Design review of an antibody Fv against an Actinomycetota RNA-binding protein

The target is an RNA-binding protein from Actinomycetota, possibly a single domain of it: MTRRRAPRPAAEAFRVARDRVAPKTGLAAVQAAWSEALGERLAAVAKPVSERAGTLTVECVDGVWAQELDLMQEQLLGRLREELGERAPQALKFRVGRGA

The starting binder is an antibody Fv with these heavy and light chains: VH: DVQLQESGPSLVKPSQTLSLTCSVTGDSVTSGLWSWIRKFPGNRLEYMGFVNSDGGTYYNPSLKSRISITRDTSKNQYYLDLNSVTTEDTATYYCANYPTGYWGQGTLVTVSA VL: DIVLTQSPATLSVTPGNSVSLSCRASQSIEMNLHWYQQKSHESPRLLIKYATNSLSGIPSRFSGSGSGTDFTLSINSVETEDFGMYFCQQSDDMPVTFGGGTKLEIK

Co-folded model of the target and the binder:
Amino acid sequence: MTRRRAPRPAAEAFRVARDRVAPKTGLAAVQAAWSEALGERLAAVAKPVSERAGTLTVECVDGVWAQELDLMQEQLLGRLREELGERAPQALKFRVGRGA
Amino acid sequence: DVQLQESGPSLVKPSQTLSLTCSVTGDSVTSGLWSWIRKFPGNRLEYMGFVNSDGGTYYNPSLKSRISITRDTSKNQYYLDLNSVTTEDTATYYCANYPTGYWGQGTLVTVSA
Amino acid sequence: DIVLTQSPATLSVTPGNSVSLSCRASQSIEMNLHWYQQKSHESPRLLIKYATNSLSGIPSRFSGSGSGTDFTLSINSVETEDFGMYFCQQSDDMPVTFGGGTKLEIK
């Protein structure tokens, strides 16, 4: 277990009540560290939206960015580990965002 | 302002490798996604693929076994190699930047014996 | 692959009149559609990104609308410099695909 995160920005205004009660992959922890780990350019085109069983789902503004970030998956996981340690997700899944 | 300019041969023989260069000014090839797109006779456009800031690539599955896109950050250039061409590869080839949407002027490559 | 169908193939218009160009996608692409203009012997120029967002320097007479599968590029009061080819492009799913184009020509 190397053990868990556009005109539609991944704006920090969408907050999930996050909690650091125990060491685990947590959506709130990833969301709080997102811009720092990815940088402003990538954070503007992608946002973490859910986490399940160590896999973080990330919505991208379109399919081109989803493909790009998938190519970068190991780099992005590494950056998240630097920011979050053992709370970092084990894998990333990228998809195109679907509006309400 | 970003400018892109294609260069390379205008005539290539069947079975050879088509090699093109895109020279970029006004931005770095280490920033953004750098694509190749071609327009066939009759105005049909085909997206060929991109190279990203780290040298990672995406290729259209229709071309995957024949295409290579690379870059040289010191020259601020990126390249297209298309292997084993046929007359069906005759097209105007464009380099383009995503997401800013700048394209080169295009270069016509004719594949003919 | 997502198919984009543009209509009409050719649109003849007298300068000063307004026109609408259609692009229809074979499945929902949300707002992930972009419009380009290409004049003879020139590079394509991006006019509208993400269905409705005009790029800087694009005349205000160009506007985009639609979402899902049906998209429209509107040109209010066509000027002589507007004649040429117009393509839509989707970025919702790889590979990126383009429409067949609409030729806008003088009537």

The site centers on a helical stretch of the target, from Gly63 to Gln75, and on the loop residue Asp62 just before it. The heavy chain lies along the helix and also reaches target Arg41, while the light chain covers the Asp62 end and target Arg98. Residues are numbered sequentially along each chain, not by an antibody scheme. All structures and binding outcomes here come from a prediction model, and none from an experiment. Each variant is built on the best design so far, called the reference, and compared with it.

The first variant changes heavy-chain phenylalanine 50 to methionine, heavy-chain glycine 56 to threonine and light-chain glutamate 30 to threonine. In the starting design, Phe50 rests against target Gln67, Glu68 and Leu71, Gly56 grazes Leu71, and Glu30 forms a salt bridge with target Arg98. Predicted binding is far weaker, and the binder cannot be placed with confidence. Losing the broad ring or the charge pair could be responsible, but the three changes are not separated here.

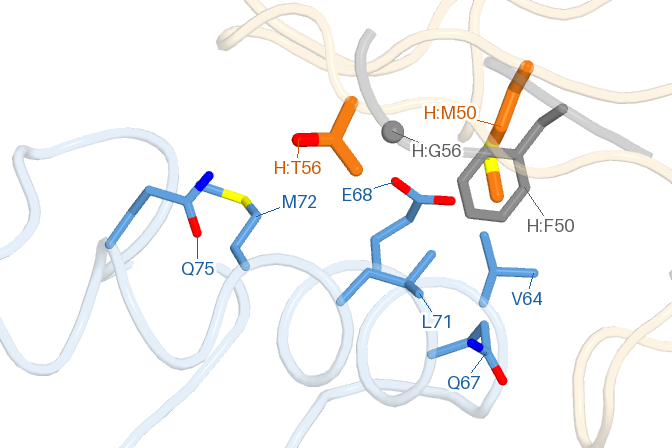
Heavy-chain phenylalanine 50 to methionine and glycine 56 to threonine, with old side chains gray, new ones orange, and target residues including Gln67, Glu68 and Leu71 blue. Throughout, dashed lines are the polar contacts of just the one model drawn; the discussion ignores those that don't recur across predictions.

Heavy-chain leucine 33 to aspartate alters a CDR-H1 residue that lies against target Glu68. This variant is expected to be a much weaker binder. It has no reliable modelled pose, but a carboxylate here would probably repel Glu68 and be costly to bury.

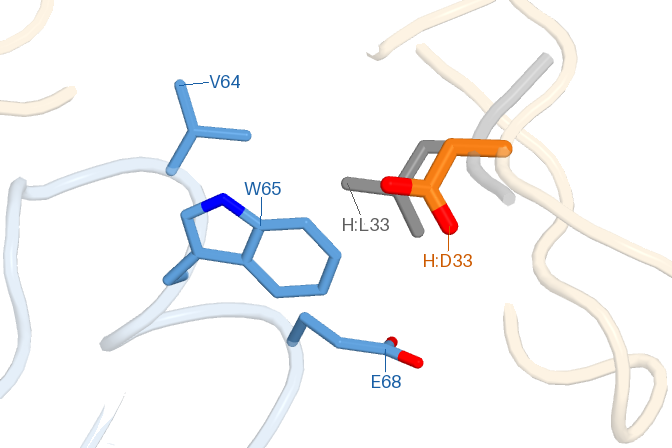
Heavy-chain leucine 33 to aspartate, overlaid on the reference pose beside target Val64, Trp65 and Glu68.

In CDR-H2, heavy-chain tyrosine 58 to threonine replaces a ring that leans on target Gln67. The result is far inferior by the score, with no dependable structure for the complex. Threonine is likely too short to cover the glutamine as the flat ring does.

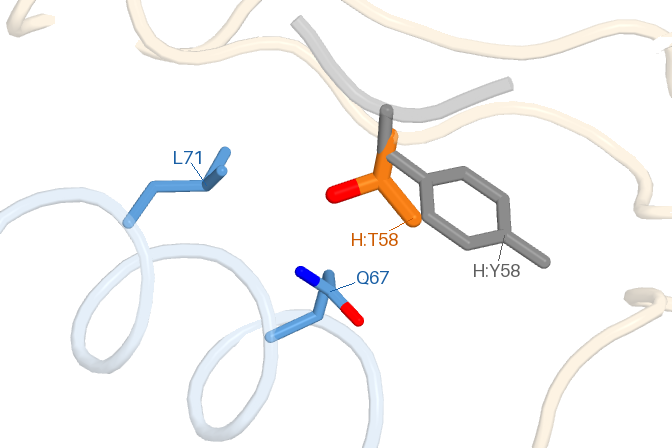
Heavy-chain tyrosine 58 to threonine, overlaid on the reference pose beside target Gln67 and Leu71.

Heavy-chain tyrosine 98 to arginine falls in CDR-H3, where the tyrosine hydrogen-bonds to target Asp62 and nestles against Val64 and Trp65. Predicted binding is much weaker, and the pose is uncertain. Arginine could in principle pair with Asp62, but its flexible, charged side chain seems a poor substitute for a ring beside two hydrophobic residues.

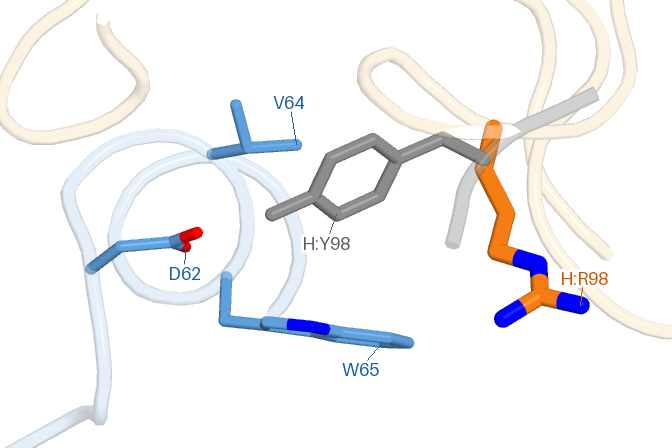
Heavy-chain tyrosine 98 to arginine, overlaid on the reference pose beside target Asp62, Val64 and Trp65.

The next variant combines heavy-chain serine 31 to aspartate, heavy-chain leucine 33 to histidine and light-chain serine 91 to lysine. Ser31 hydrogen-bonds to target Arg41, and Leu33 touches target Glu68. Ser91, in CDR-L3, sits against target Asp62, hydrogen-bonds to it and makes a backbone-to-backbone hydrogen bond with Gly63. By the score, the combination is far inferior.

The binder shifts on the target. Heavy-chain His33 hydrogen-bonds to Glu68 and reaches Val64 and Trp65, but Asp31 finds no steady partner. Light-chain Lys91 keeps the backbone bond and touches Val64 while losing Asp62. Elsewhere, heavy-chain Phe50 and Asp54 gain contact with target Val64 and Met72, respectively. Heavy-chain Asn52 loses its hydrogen bond to Glu68, heavy-chain Pro99 leaves Trp65, and light-chain Tyr50 no longer rests on Asp62. The new contacts apparently fail to repay the disrupted polar ones, though no single change can be blamed.

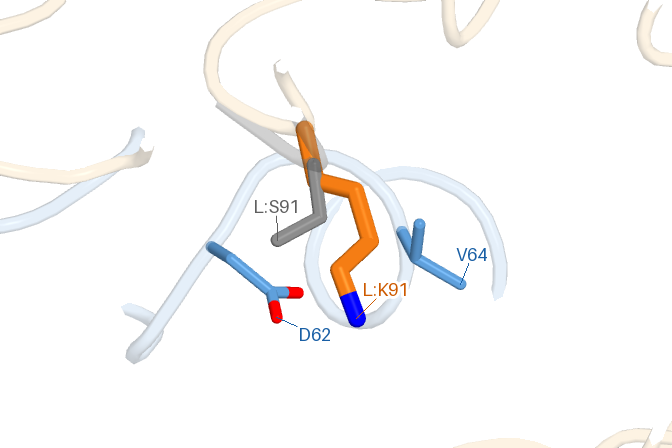
Light-chain serine 91 to lysine, with target Asp62 and Val64.

Light-chain valine 96 to methionine lengthens a CDR-L3 side chain that only brushes target Val64. A much weaker binder is expected, and no trustworthy pose emerges. A faint contact need not mean spare room, and methionine may crowd the place where the two antibody chains meet the helix.

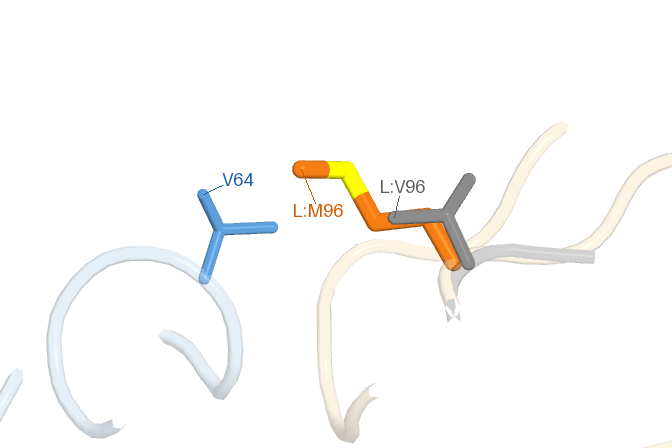
Light-chain valine 96 to methionine, overlaid on the reference pose beside target Val64.

Another variant joins heavy-chain proline 99 to histidine with light-chain asparagine 32 to glutamine and serine 91 to lysine. Pro99 lies against target Trp65, Asn32 against target Asp62, and Ser91 bonds to Asp62 and Gly63. Predicted binding is far weaker. The binder's placement is too doubtful for contacts to be read, but all three replacements are larger and may overfill the space around the start of the helix.

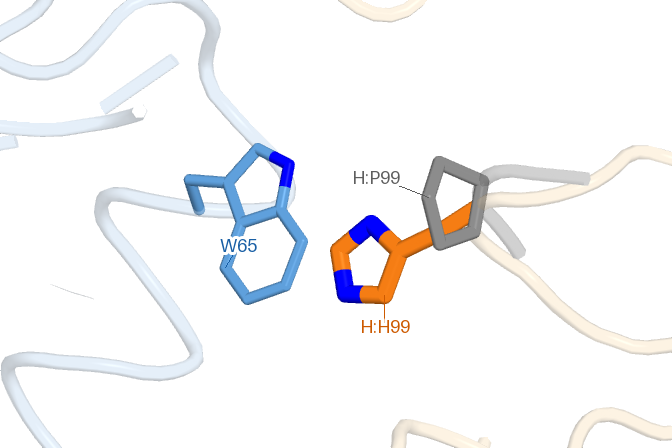
Heavy-chain proline 99 to histidine, overlaid on the reference pose beside target Trp65.

Heavy-chain tyrosine 98 to glycine removes the side chain that spans target Asp62, Val64 and Trp65. The variant is far inferior by the score and has no convincing pose. Together with the arginine result, this suggests that the position depends on what tyrosine offers: a ring for the hydrophobic pair and a hydroxyl for the acid.

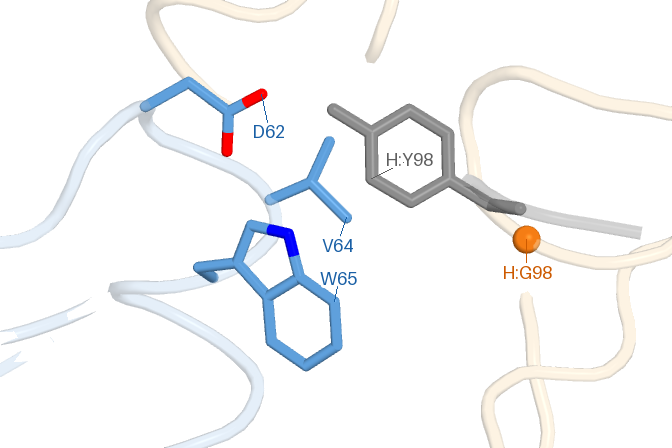
Heavy-chain tyrosine 98 to glycine, overlaid on the reference pose beside target Asp62, Val64 and Trp65.

Heavy-chain leucine 33 to lysine puts a positive charge where the leucine meets target Glu68. Binding is predicted to be much weaker, with the complex left unresolved. Since both charges fare badly, the likelier common cause is the cost of burying a charge here, even one opposite to that of Glu68.

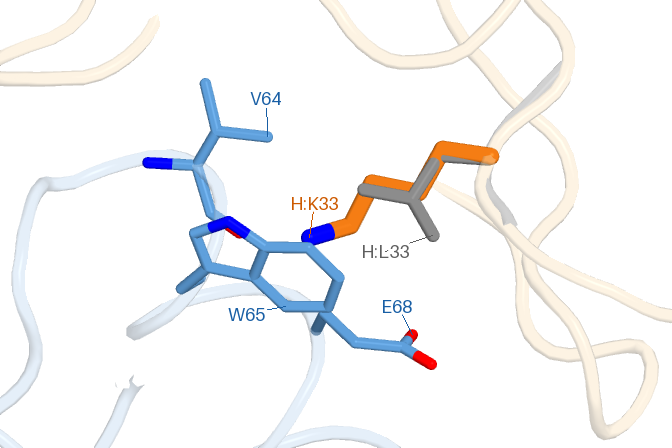
Heavy-chain leucine 33 to lysine, overlaid on the reference pose beside target Val64, Trp65 and Glu68.

Heavy-chain aspartate 54 to glutamate extends a CDR-H2 residue that hydrogen-bonds to target Gln75. Predicted binding is stronger, and this variant becomes the reference. Glu54 keeps the hydrogen bond and also lies against Gln75. The extra methylene probably lets it reach the helix more comfortably without altering the charge.

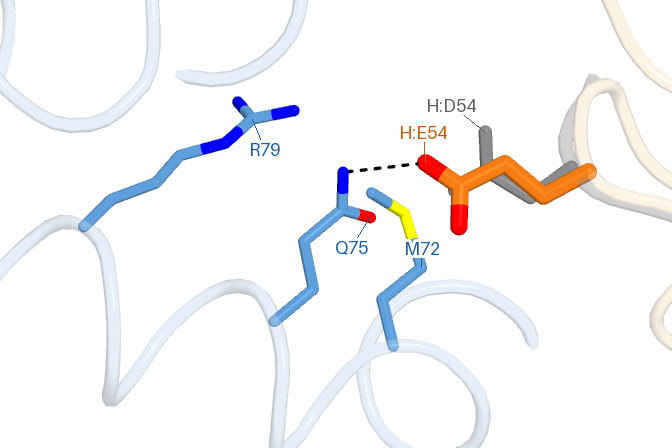
Heavy-chain aspartate 54 to glutamate, with target Met72, Gln75 and Arg79.

With heavy-chain Glu54 carried forward, the next variant changes heavy-chain asparagine 52 to histidine, light-chain asparagine 32 to histidine and light-chain serine 91 to glutamine. Asn52 touches and hydrogen-bonds to target Glu68, both light-chain residues contact target Asp62, and Ser91 also bonds to Gly63. This is expected to be a far weaker binder, and its pose is unreliable. Larger side chains may spoil the hydrogen-bond geometry at both target acids, although the share of each change is unknown.

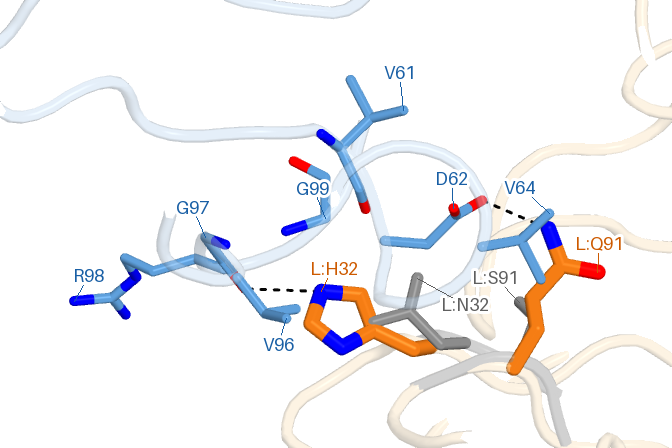
Light-chain serine 91 to glutamine and asparagine 32 to histidine, with target residues including Asp62, Val64 and Arg98.

Three heavy-chain changes come together in another variant: glycine 32 to alanine, leucine 33 to methionine and tyrosine 58 to proline. Gly32 skims target Arg41, while Leu33 and Tyr58 rest on target Glu68 and Gln67, respectively. The design is far inferior by the score and yields no credible complex. Loss of the Tyr58 ring is a plausible cause, given the earlier threonine result, but the other two changes may contribute.

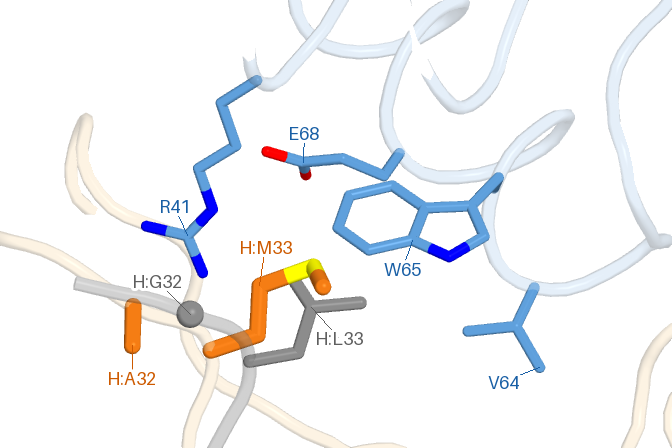
Heavy-chain leucine 33 to methionine and glycine 32 to alanine, overlaid on the reference pose beside target Arg41, Val64, Trp65 and Glu68.

Heavy-chain glycine 56 to threonine now appears alone, at a position with only a glancing contact to target Leu71. Predicted binding is weaker. Thr56 does settle against Leu71, so the contacts do not explain the result. The CDR-H2 turn may prefer a backbone shape that is easy for glycine and strained for a branched residue.

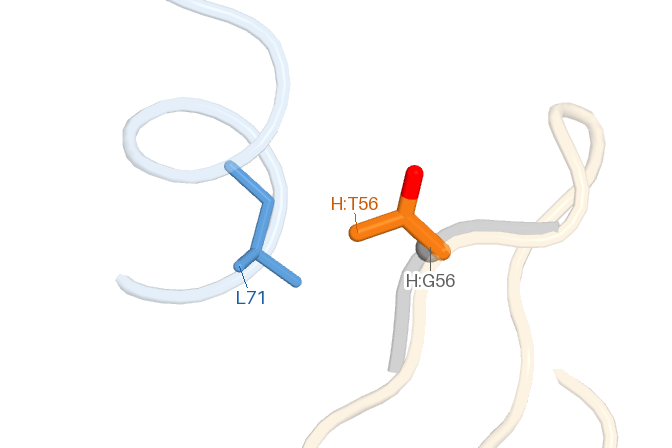
Heavy-chain glycine 56 to threonine, with target Leu71.

Light-chain aspartate 93 to proline affects a CDR-L3 residue with no lasting target contact. The variant is expected to be a much weaker binder. Pro93 makes no steady contact either, but neighboring Asp92 loses both its backbone hydrogen bond to target Gly63 and its salt bridge to target Arg98, and light-chain Asn32 leaves Asp62. New packing appears between light-chain Asp92 and Gly63, heavy-chain Phe50 and Val64, and heavy-chain Tyr98 and Asp62. Proline's rigid backbone likely reshapes the loop, trading well-aligned polar bonds for less useful contact.

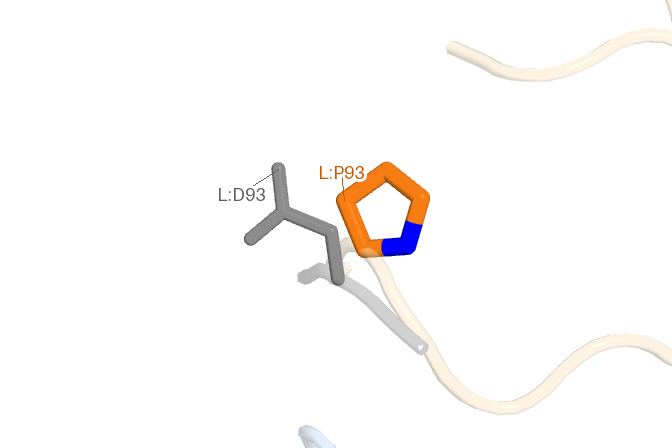
Light-chain aspartate 93 to proline, with no target residue near enough to be drawn.

Light-chain glutamate 30 to aspartate shortens a CDR-L1 side chain that, in the current reference, lies against target Arg98. It is superior by the score and becomes the reference. Asp30 touches the same arginine, so the contacts offer no clear reason. A shorter acid may hold its charge near Arg98 with less flexibility to give up.

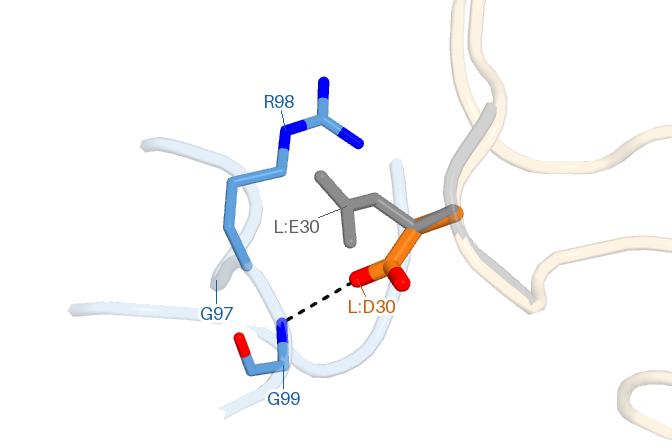
Light-chain glutamate 30 to aspartate, with target Gly97, Arg98 and Gly99.

On that background, a variant changes heavy-chain glutamate 54 to leucine, threonine 57 to alanine and threonine 100 to phenylalanine. In this reference, Glu54 only grazes target Gln75 and Arg79, Thr57 brushes target Leu71, and Thr100 has no stable target contact. Predicted binding is stronger, and all three changes pass into the reference. Leu54 fits against target Met72 and Gln75, Ala57 still brushes Leu71, and Phe100 has no steady target partner, while heavy-chain Pro99 loses contact with Trp65. A nonpolar leucine beside methionine is the most visible explanation, but it is not isolated, and the other changes could act through loop shape.

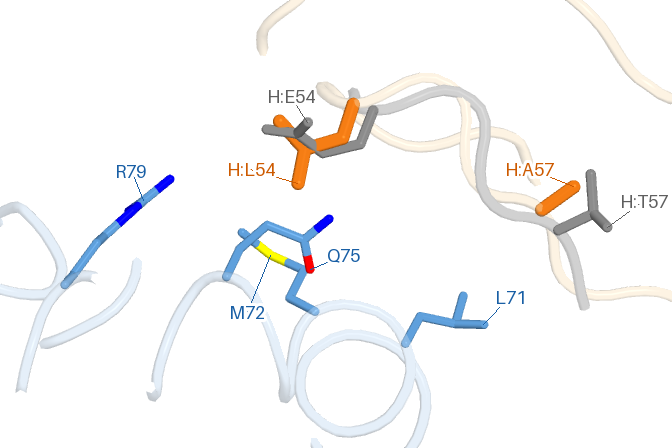
Heavy-chain glutamate 54 to leucine and threonine 57 to alanine, with target Leu71, Met72, Gln75 and Arg79.

Heavy-chain leucine 33 to phenylalanine enlarges a residue that now touches target Trp65 as well as Glu68. Predicted binding is about the same, so the reference keeps leucine. Phe33 retains both contacts and adds target Val64. The position seems to accept a larger nonpolar side chain without profiting from it.

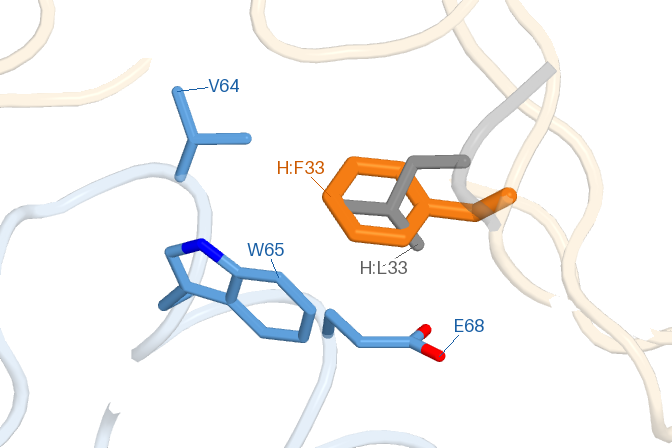
Heavy-chain leucine 33 to phenylalanine, with target Val64, Trp65 and Glu68.

The best design overall carries heavy-chain Leu54, Ala57 and Phe100 with light-chain Asp30, and its predicted binding is far stronger than that of the start. Its sequence is: VH: DVQLQESGPSLVKPSQTLSLTCSVTGDSVTSGLWSWIRKFPGNRLEYMGFVNSLGGAYYNPSLKSRISITRDTSKNQYYLDLNSVTTEDTATYYCANYPFGYWGQGTLVTVSA VL: DIVLTQSPATLSVTPGNSVSLSCRASQSIDMNLHWYQQKSHESPRLLIKYATNSLSGIPSRFSGSGSGTDFTLSINSVETEDFGMYFCQQSDDMPVTFGGGTKLEIK

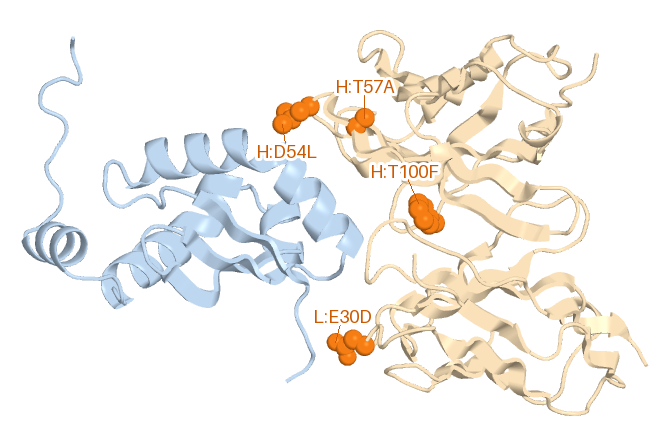
The whole final complex, with the target pale blue, the binder pale orange and the side chains that differ from the start as orange spheres.

The predictions favor a binder that preserves the polar network at the start of the target helix. In the confidently modelled final interface, heavy-chain Tyr98 and light-chain Tyr50 and Ser91 all hydrogen-bond to target Asp62. The backbones of light-chain Ser91 and Asp92 bond to target Gly63, and light-chain Met94 covers Gly63, Val64 and Gln67. Along the helix, they favor keeping aromatic rings at heavy-chain 58 and 98 and an uncharged, nonpolar residue, leucine or phenylalanine, at heavy-chain 33. The ring of heavy-chain Phe50 and the small polar side chains of heavy-chain Asn52 and light-chain Ser91 also look worth keeping, though they are changed only in combinations.

The predicted gains lie toward the edges. A short acid suits light-chain 30, which in the final model rests on target Arg98 and hydrogen-bonds to the Gly99 backbone, while light-chain Asp92 supplies the salt bridge to Arg98. Heavy-chain 54 appears to want enough reach to pack against target Gln75 and Met72, with leucine favored alongside its two companion changes. The predictions argue against a charge at heavy-chain 33, threonine in place of heavy-chain Gly56, proline at light-chain 93, methionine at light-chain 96 and, less certainly, bulkier residues around target Asp62. An added contact alone is no assurance of stronger predicted binding.